Mutations in a minibinder designed against a Leuconostoc PBECR4 domain-containing protein

Target, the PBECR4 domain-containing protein from Leuconostoc: MDLKNSKVDQKNILNKLQKAALFFKEHFVNKTVTYTYFKGKRVSVTVYIKFVPRNFQHLVGIRYDLGGGKFWEHVLNGNVSWNKVHLTSYASRVLKRRSGDNRTNFEKKLNAMSYVEGIVRQNARICEDGNLCGVDFTHLIRTNKQTIGLATGSSKNKYEFFLSNLDLTSVYGSDYSGFVVDRIASYNSDDDLIKVYFERDIKAEKLKKRNKIIKNKGRKAV

Starting minibinder: MRFEVLYRSRSETIEVDAVRFEVDDGRVYLDLFDDETGTIITVEYPGSLRRSRRPGTYVVEVDD

In silico complex, binder last:
Amino acid sequence: MDLKNSKVDQKNILNKLQKAALFFKEHFVNKTVTYTYFKGKRVSVTVYIKFVPRNFQHLVGIRYDLGGGKFWEHVLNGNVSWNKVHLTSYASRVLKRRSGDNRTNFEKKLNAMSYVEGIVRQNARICEDGNLCGVDFTHLIRTNKQTIGLATGSSKNKYEFFLSNLDLTSVYGSDYSGFVVDRIASYNSDDDLIKVYFERDIKAEKLKKRNKIIKNKGRKAV
Amino acid sequence: MRFEVLYRSRSETIEVDAVRFEVDDGRVYLDLFDDETGTIITVEYPGSLRRSRRPGTYVVEVDD
Repeated sequence: MDLKNSKVDQKNILNKLQKAALFFKEHFVNKTVTYTYFKGKRVSVTVYIKFVPRNFQHLVGIRYDLGGGKFWEHVLNGNVSWNKVHLTSYASRVLKRRSGDNRTNFEKKLNAMSYVEGIVRQNARICEDGNLCGVDFTHLIRTNKQTIGLATGSSKNKYEFFLSNLDLTSVYGSDYSGFVVDRIASYNSDDDLIKVYFERDIKAEKLKKRNKIIKNKGRKAV
Repeated sequence: MRFEVLYRSRSETIEVDAVRFEVDDGRVYLDLFDDETGTIITVEYPGSLRRSRRPGTYVVEVDD
């Protein structure tokens, strides 16, 4: 891969960056996305997520000489100045890796980003505070399959912000399974509901169990 | 992560918290999280990085 000199590589990478940017633009820009999960039987936790467009360069492993805001704009417009792009190689707090994975940090982040749509789908998972790949996070929002994780940082208010994209395909085992998310929803700046991406229907599940018990009692009584 | 930034010429040390770091060709880059805006800001130091004896702490030795 030669982003400085290969127009084919530039075009291929741009297309991948644009797909990721359009995902965040559609679902996270100027919105709050909530993730609700249960800890045990009685404790419901809701996490409030925001996305800052100028942080996008950090999620895809790029340091852009013109700054993160210009990087976001240039990706969306298709006019990235490739001579101003630096691929980051953060010092590894290495999780145990699968044998034969020789990909760079940038290649891993970009591959992980191809799975990003799964964080607003059924069976998304959320991990509580920890450290992974040298990144301290308040939460890690991940896909059902161990492919991408988006690490968050806490702000002075209730909102958390995406800090980093972690390629979970290279992470050993199921050490970061987390909690299954029960509800994913987005809200506008006035806290009006825009969309419910997924919600587990606990009432319908309880009704199915009750109806199953009633049917069994009716059969036995007959 | 905690970083101690040492300015040799001034005998001065400052402390910085960063969410990640990179060392590249005689420069240290620290990514700082602004918890008021959610913005990540990269600061750059000409110099080198070593681990402190304190757990979770690094030392940036600035070439000044």

Every structure and outcome described here was computed by a prediction model, and none was measured in an assay.

The first mutant combined E22L and Y58A. In the starting design, which served as the parent, binder E22 formed a salt bridge with target R63, lay against T88 and S89, and hydrogen bonded to the S89 backbone. Binder Y58 had no consistent contact with the target. Predicted binding was much weaker, and the mutant could not be placed on the target with confidence. Leucine can form neither a salt bridge nor a side-chain hydrogen bond, a plausible cause, although Y58A may also have disturbed the binder's own fold.

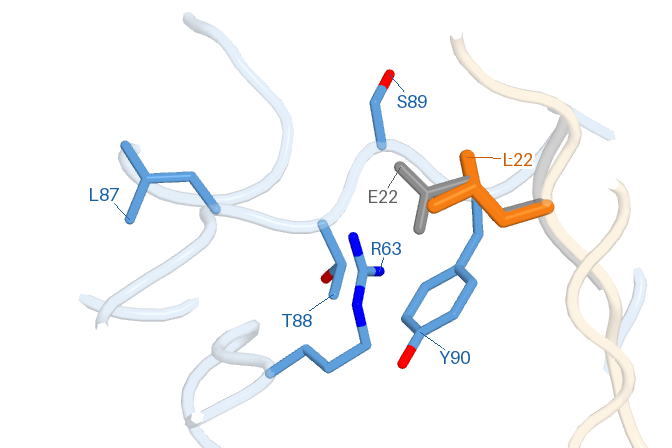
E22L laid onto the parent's pose near target R63, T88, S89 and Y90, with the old side chain gray, the new one orange and target residues blue. Dashes in these pictures mark polar contacts in a single prediction; only those that persist from model to model count as bonds in the text.

The next mutant carried V19I and T39Y. Binder V19, on the second strand, only grazed target L163, while T39, on the fourth, rested against target R54. The pair was expected to enhance affinity. I19 now packed against L163, and Y39 reached V52 as well as R54. Both larger side chains probably buried more surface, but their contributions could not be separated. This mutant became the parent.

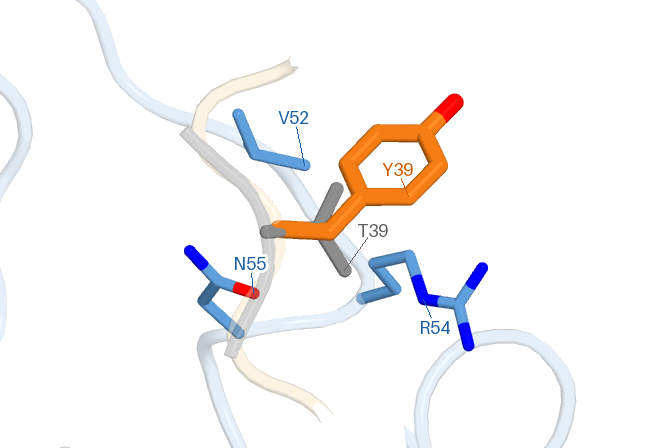
T39Y beside target V52, R54 and N55.

D31W replaced a third-strand aspartate that hydrogen bonded to target Y90. Predicted affinity was far lower, and no reliable binding pose emerged. Tryptophan cannot accept a hydrogen bond as a carboxylate does, and its bulky ring may not have fitted the space. The parent was retained.

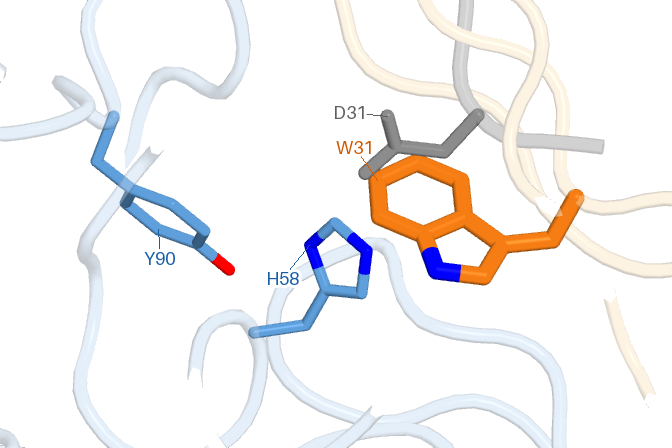
D31W with target H58 and Y90.

I19A and E22S were then made together. Binder I19 lay against target L163, and E22 paired with R63, touched T88 and Y90, and hydrogen bonded to the S89 backbone. These mutations were predicted to destabilize the complex greatly and were discarded. A19 still contacted L163, but S22 lost the salt bridge and only brushed T88, S89 and Y90. Elsewhere, binder V23 gained backbone hydrogen bonding to S89, D31 lost its bond to Y90, and binder R20 came close to the like charge of target K109. Losing the glutamate was a likely cause, as in the first mutant, though neither mutant changed it alone.

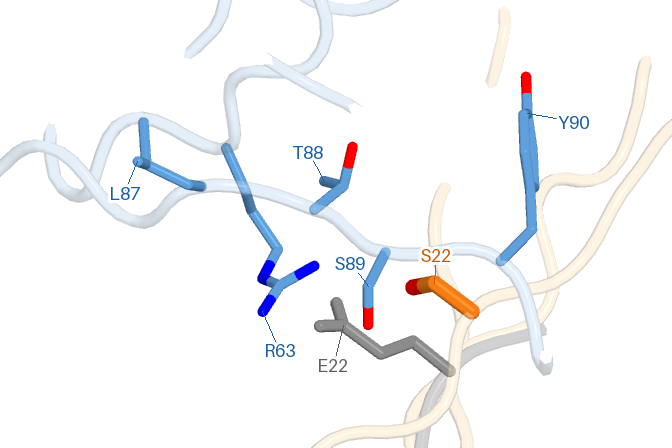
E22S among target R63, L87, T88, S89 and Y90.

I40Y altered a fourth-strand residue whose backbone hydrogen bonded to target N55 and whose side chain nestled against N55, H58 and L163. The mutation was expected to reduce affinity sharply, and it left no dependable model of the complex. A long, rigid tyrosine was probably a poor fit for a site occupied by a compact, branched side chain. I40 was kept.

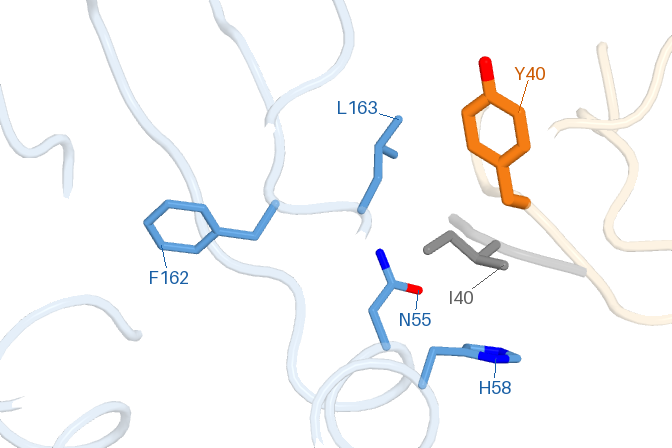
I40Y laid onto the parent's pose near target N55, H58, F162 and L163.

Another mutant paired F33Y with D35E. Binder F33, on the third strand, covered target G153, S154, F161 and L163. D35, in the following loop, touched S155 and K156 and shared a backbone hydrogen bond with K156. Predicted affinity was essentially unchanged, so the parent stayed. Y33 gave up contact with F161 but hydrogen bonded to the backbones of G153 and S154. E35 kept the S155 contact and the backbone bond, though it no longer packed against K156. The gains and losses may have balanced.

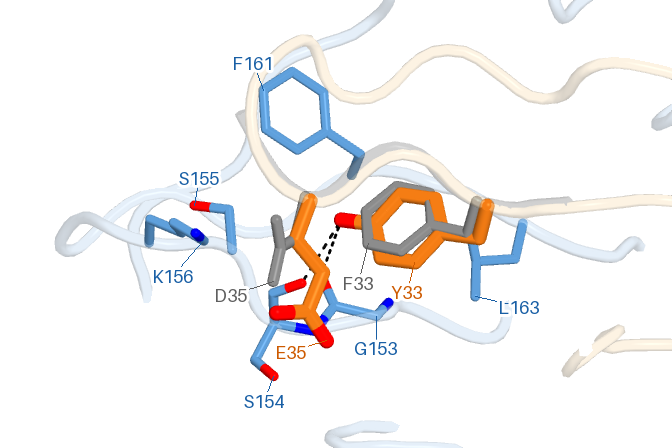
F33Y and D35E with target G153, S154, S155, K156, F161 and L163.

Y29L and I40V shortened two side chains at once. Binder Y29, on the third strand, leaned on target R63, while I40 sat against N55, H58 and L163. Predicted binding was far weaker, with the pose left uncertain, and neither mutation was kept. Leucine lacks the flat aromatic face that suits an arginine neighbor, and valine has one carbon fewer than isoleucine with which to fill a hollow. Either loss, or both, could have been responsible.

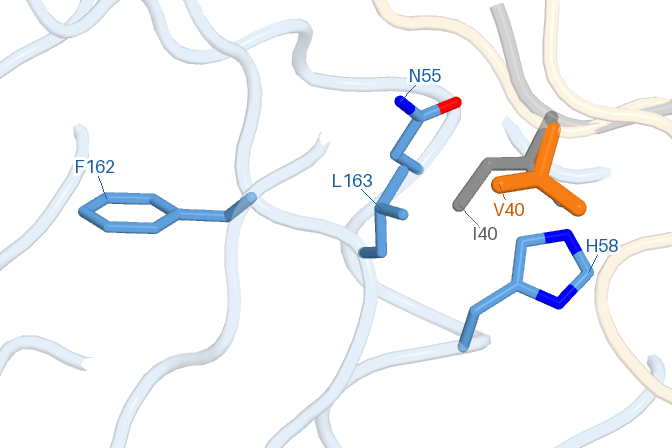
I40V laid onto the parent's pose near target N55, H58, F162 and L163.

F33M exchanged the binder ring that lay across target G153, S154, F161 and L163 for a flexible chain. It was predicted to destabilize the complex severely. M33 touched only G153, and nearby binder D35 lost contact with S155; a new hydrogen bond from binder E22 to target S89 did not compensate. Methionine is also hydrophobic, so the site seemed to need the broad, rigid shape shared by phenylalanine and tyrosine. The parent was unchanged.

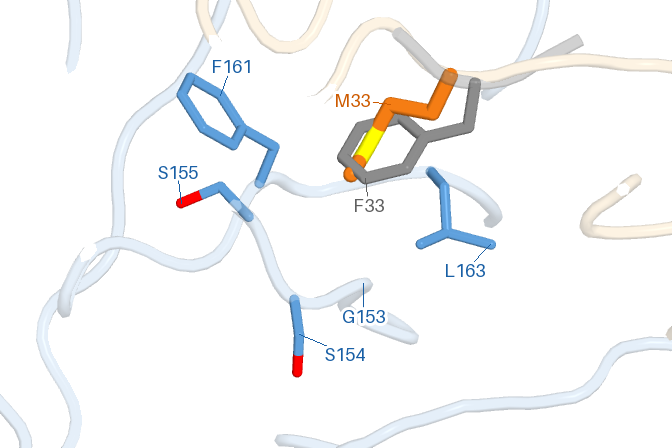
F33M with target G153, S154, S155, F161 and L163.

Y29F was next combined with E36Y. Binder Y29 rested on target R63, and E36, in the loop, lay against target K156 and formed a salt bridge with it. Predicted affinity was much lower, and the mutant was set aside. F29 still packed on R63, and binder V23 picked up a contact with target V94, but Y36 made no lasting contact with the target. The loss of the acidic partner for K156 was therefore the likelier explanation.

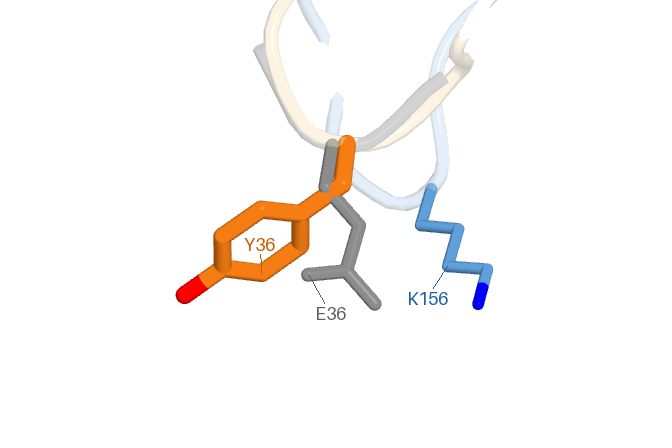
E36Y and target K156.

R20E reversed a charge on the second strand. Binder R20 had packed against target Y90 and hydrogen bonded to S164 and the backbone of L163. Predicted binding was stronger. E20 lost the bond to L163 but preserved the Y90 and S164 interactions, added contact with V135, and formed a salt bridge with target K109. In addition, the backbone of binder M1 hydrogen bonded to target D136, and binder D31 gained a hydrogen bond to target H58. Placing a negative charge instead of a positive one near K109 probably turned repulsion into attraction. This mutant, which also carried I19 and Y39, became the parent.

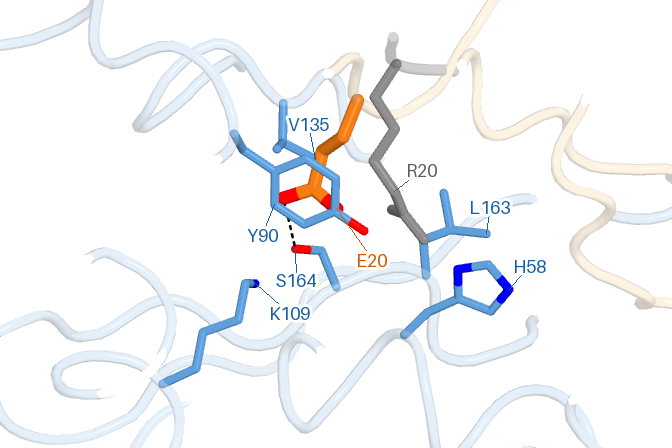
R20E among target H58, Y90, K109, V135, L163 and S164.

Y45F removed the hydroxyl from a fourth-strand binder residue that had no regular contact with the target. Predicted affinity stayed about the same. F45 also remained clear of the target, so the hydroxyl apparently mattered little to the interface. The mutation was not carried forward.

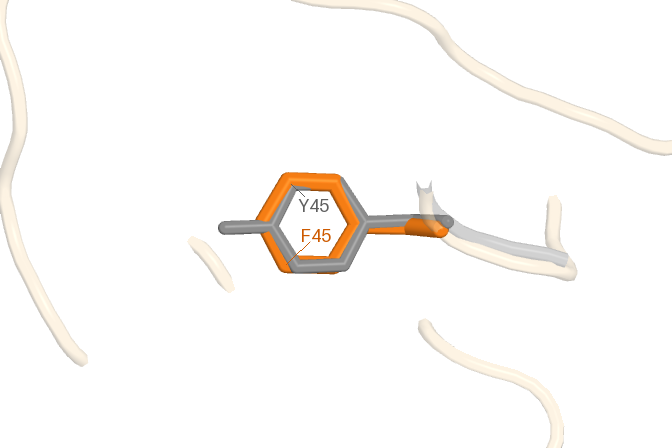
Y45F, with no target residue close enough to be drawn.

I40A cut back to a methyl group the binder side chain that lay against target N55, H58 and L163. This was expected to reduce affinity greatly, and no trustworthy pose was found. Alanine could in principle still make the backbone hydrogen bond to N55, so lost side-chain packing was the probable cause. Together with I40Y, the result suggested a site that needed filling but had little room to spare. The isoleucine stayed.

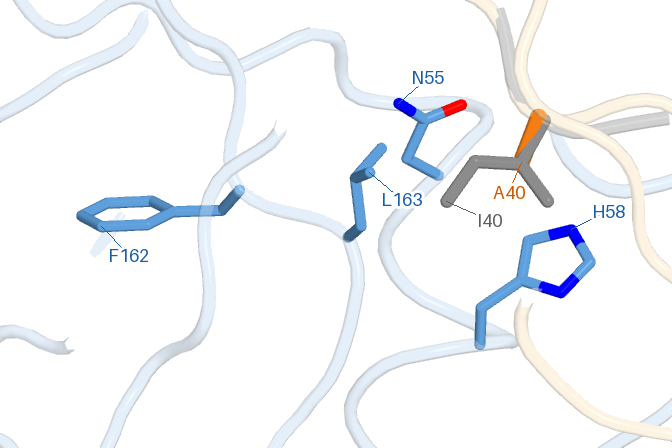
I40A with target N55, H58, F162 and L163.

D31Y and I40Y placed two tyrosines on adjacent strands. In this parent, binder D31 touched target H58 and hydrogen bonded to both H58 and Y90, while I40 contacted N55, H58 and L163. The pair was predicted to destabilize the complex strongly, and the binder had no well-defined placement. Both rings may have crowded H58. However, I40Y alone had already made predicted binding much weaker, so this mutant said little about D31Y. Both mutations were dropped.

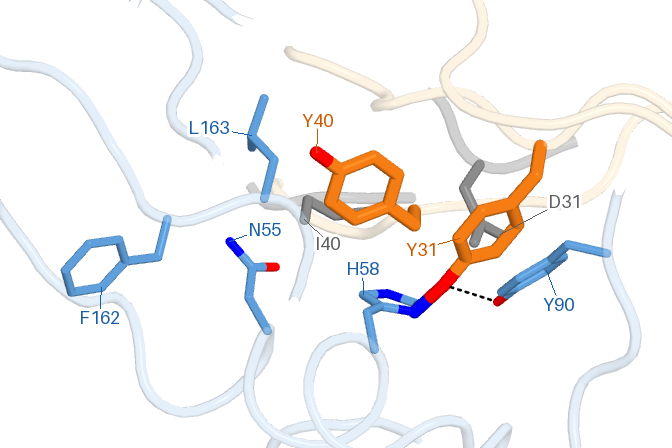
I40Y and D31Y with target N55, H58, Y90, F162 and L163.

Y29F was then made alone, at the binder position that lay against target R63. It was expected to leave affinity about the same, and the parent was retained. F29 maintained the contact, suggesting that the ring served here without its hydroxyl. This also pointed to E36Y as the main cause of the earlier drop in predicted affinity with Y29F and E36Y, although the parent had since acquired R20E.

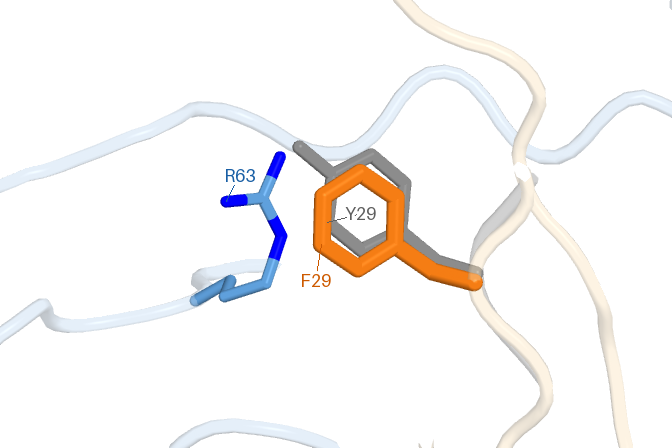
Y29F beside target R63.

A further mutant joined I19P to I40Y. Binder I19 and I40 both touched target L163, and I40 also met N55 and H58. Predicted binding was far weaker, no convincing pose was obtained, and the mutant was not kept. Proline lacks a backbone amide hydrogen and often distorts a strand, but I40Y could have accounted for the result by itself.

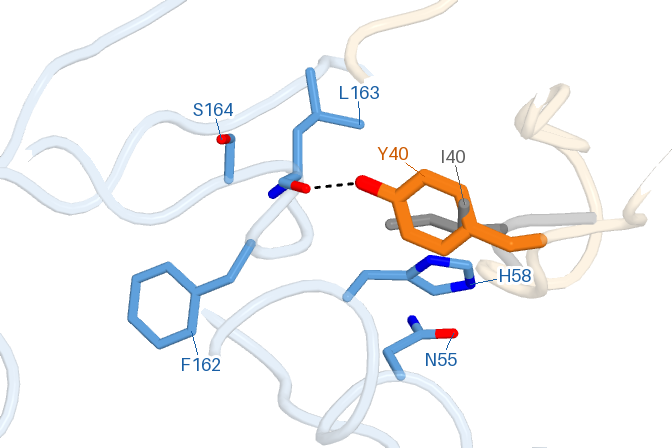
I40Y with target N55, H58, F162, L163 and S164.

L49I swapped one aliphatic side chain for its isomer at a fourth-strand binder position with no sustained target contact. It was predicted neither to stabilize nor to destabilize the complex appreciably. I49 made no lasting contact either, as might be expected of a conservative change outside the interface. The parent again stood.

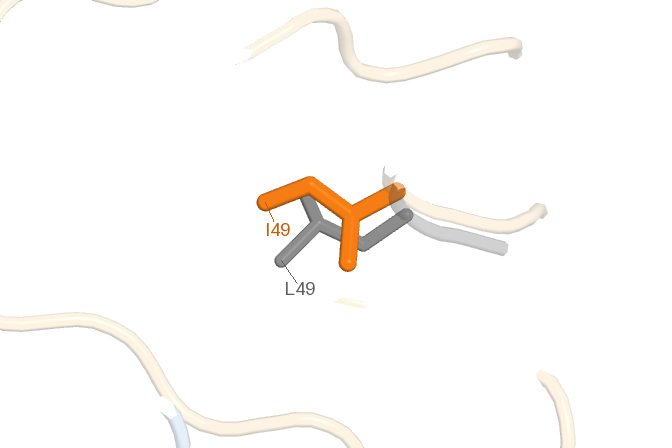
L49I, with no target residue near enough to be shown.

The best design overall carried V19I, T39Y and R20E. Its predicted affinity was much higher than that of the starting design, and its interface was modelled with confidence.

Final minibinder: MRFEVLYRSRSETIEVDAIEFEVDDGRVYLDLFDDETGYIITVEYPGSLRRSRRPGTYVVEVDD

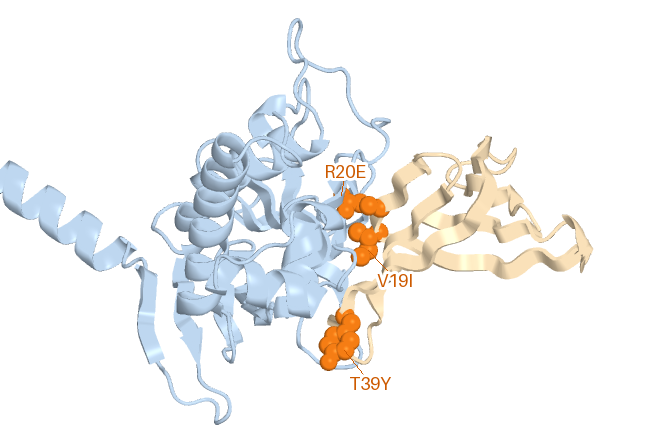
The whole final complex, with the target pale blue, the binder pale orange and the side chains that differ from the start as orange spheres.

The predictions favored a binder that met this target's basic residues with acidic ones. The clearest case was binder E20 opposite target K109. Paired mutations also supported E22 opposite R63 and E36 beside K156, although E36 only packed against that lysine in the final model. The small, polar D31 suited the hydrogen-bonding groups of target H58 and Y90.

Around target L163, the predictions favored shape as well as hydrophobicity: isoleucine at binder position 40 and an aromatic ring at 33. Either tyrosine or phenylalanine served at 29 against target R63. I19 against L163 and Y39 against V52 and R54 were favored as a pair, while the conservative changes at 45 and 49 offered nothing. The changes to avoid, on these predictions, were a positive charge at 20, loss of the acid at 22 or 36, a bulky ring at 31, methionine at 33, and a much larger or smaller side chain at 40.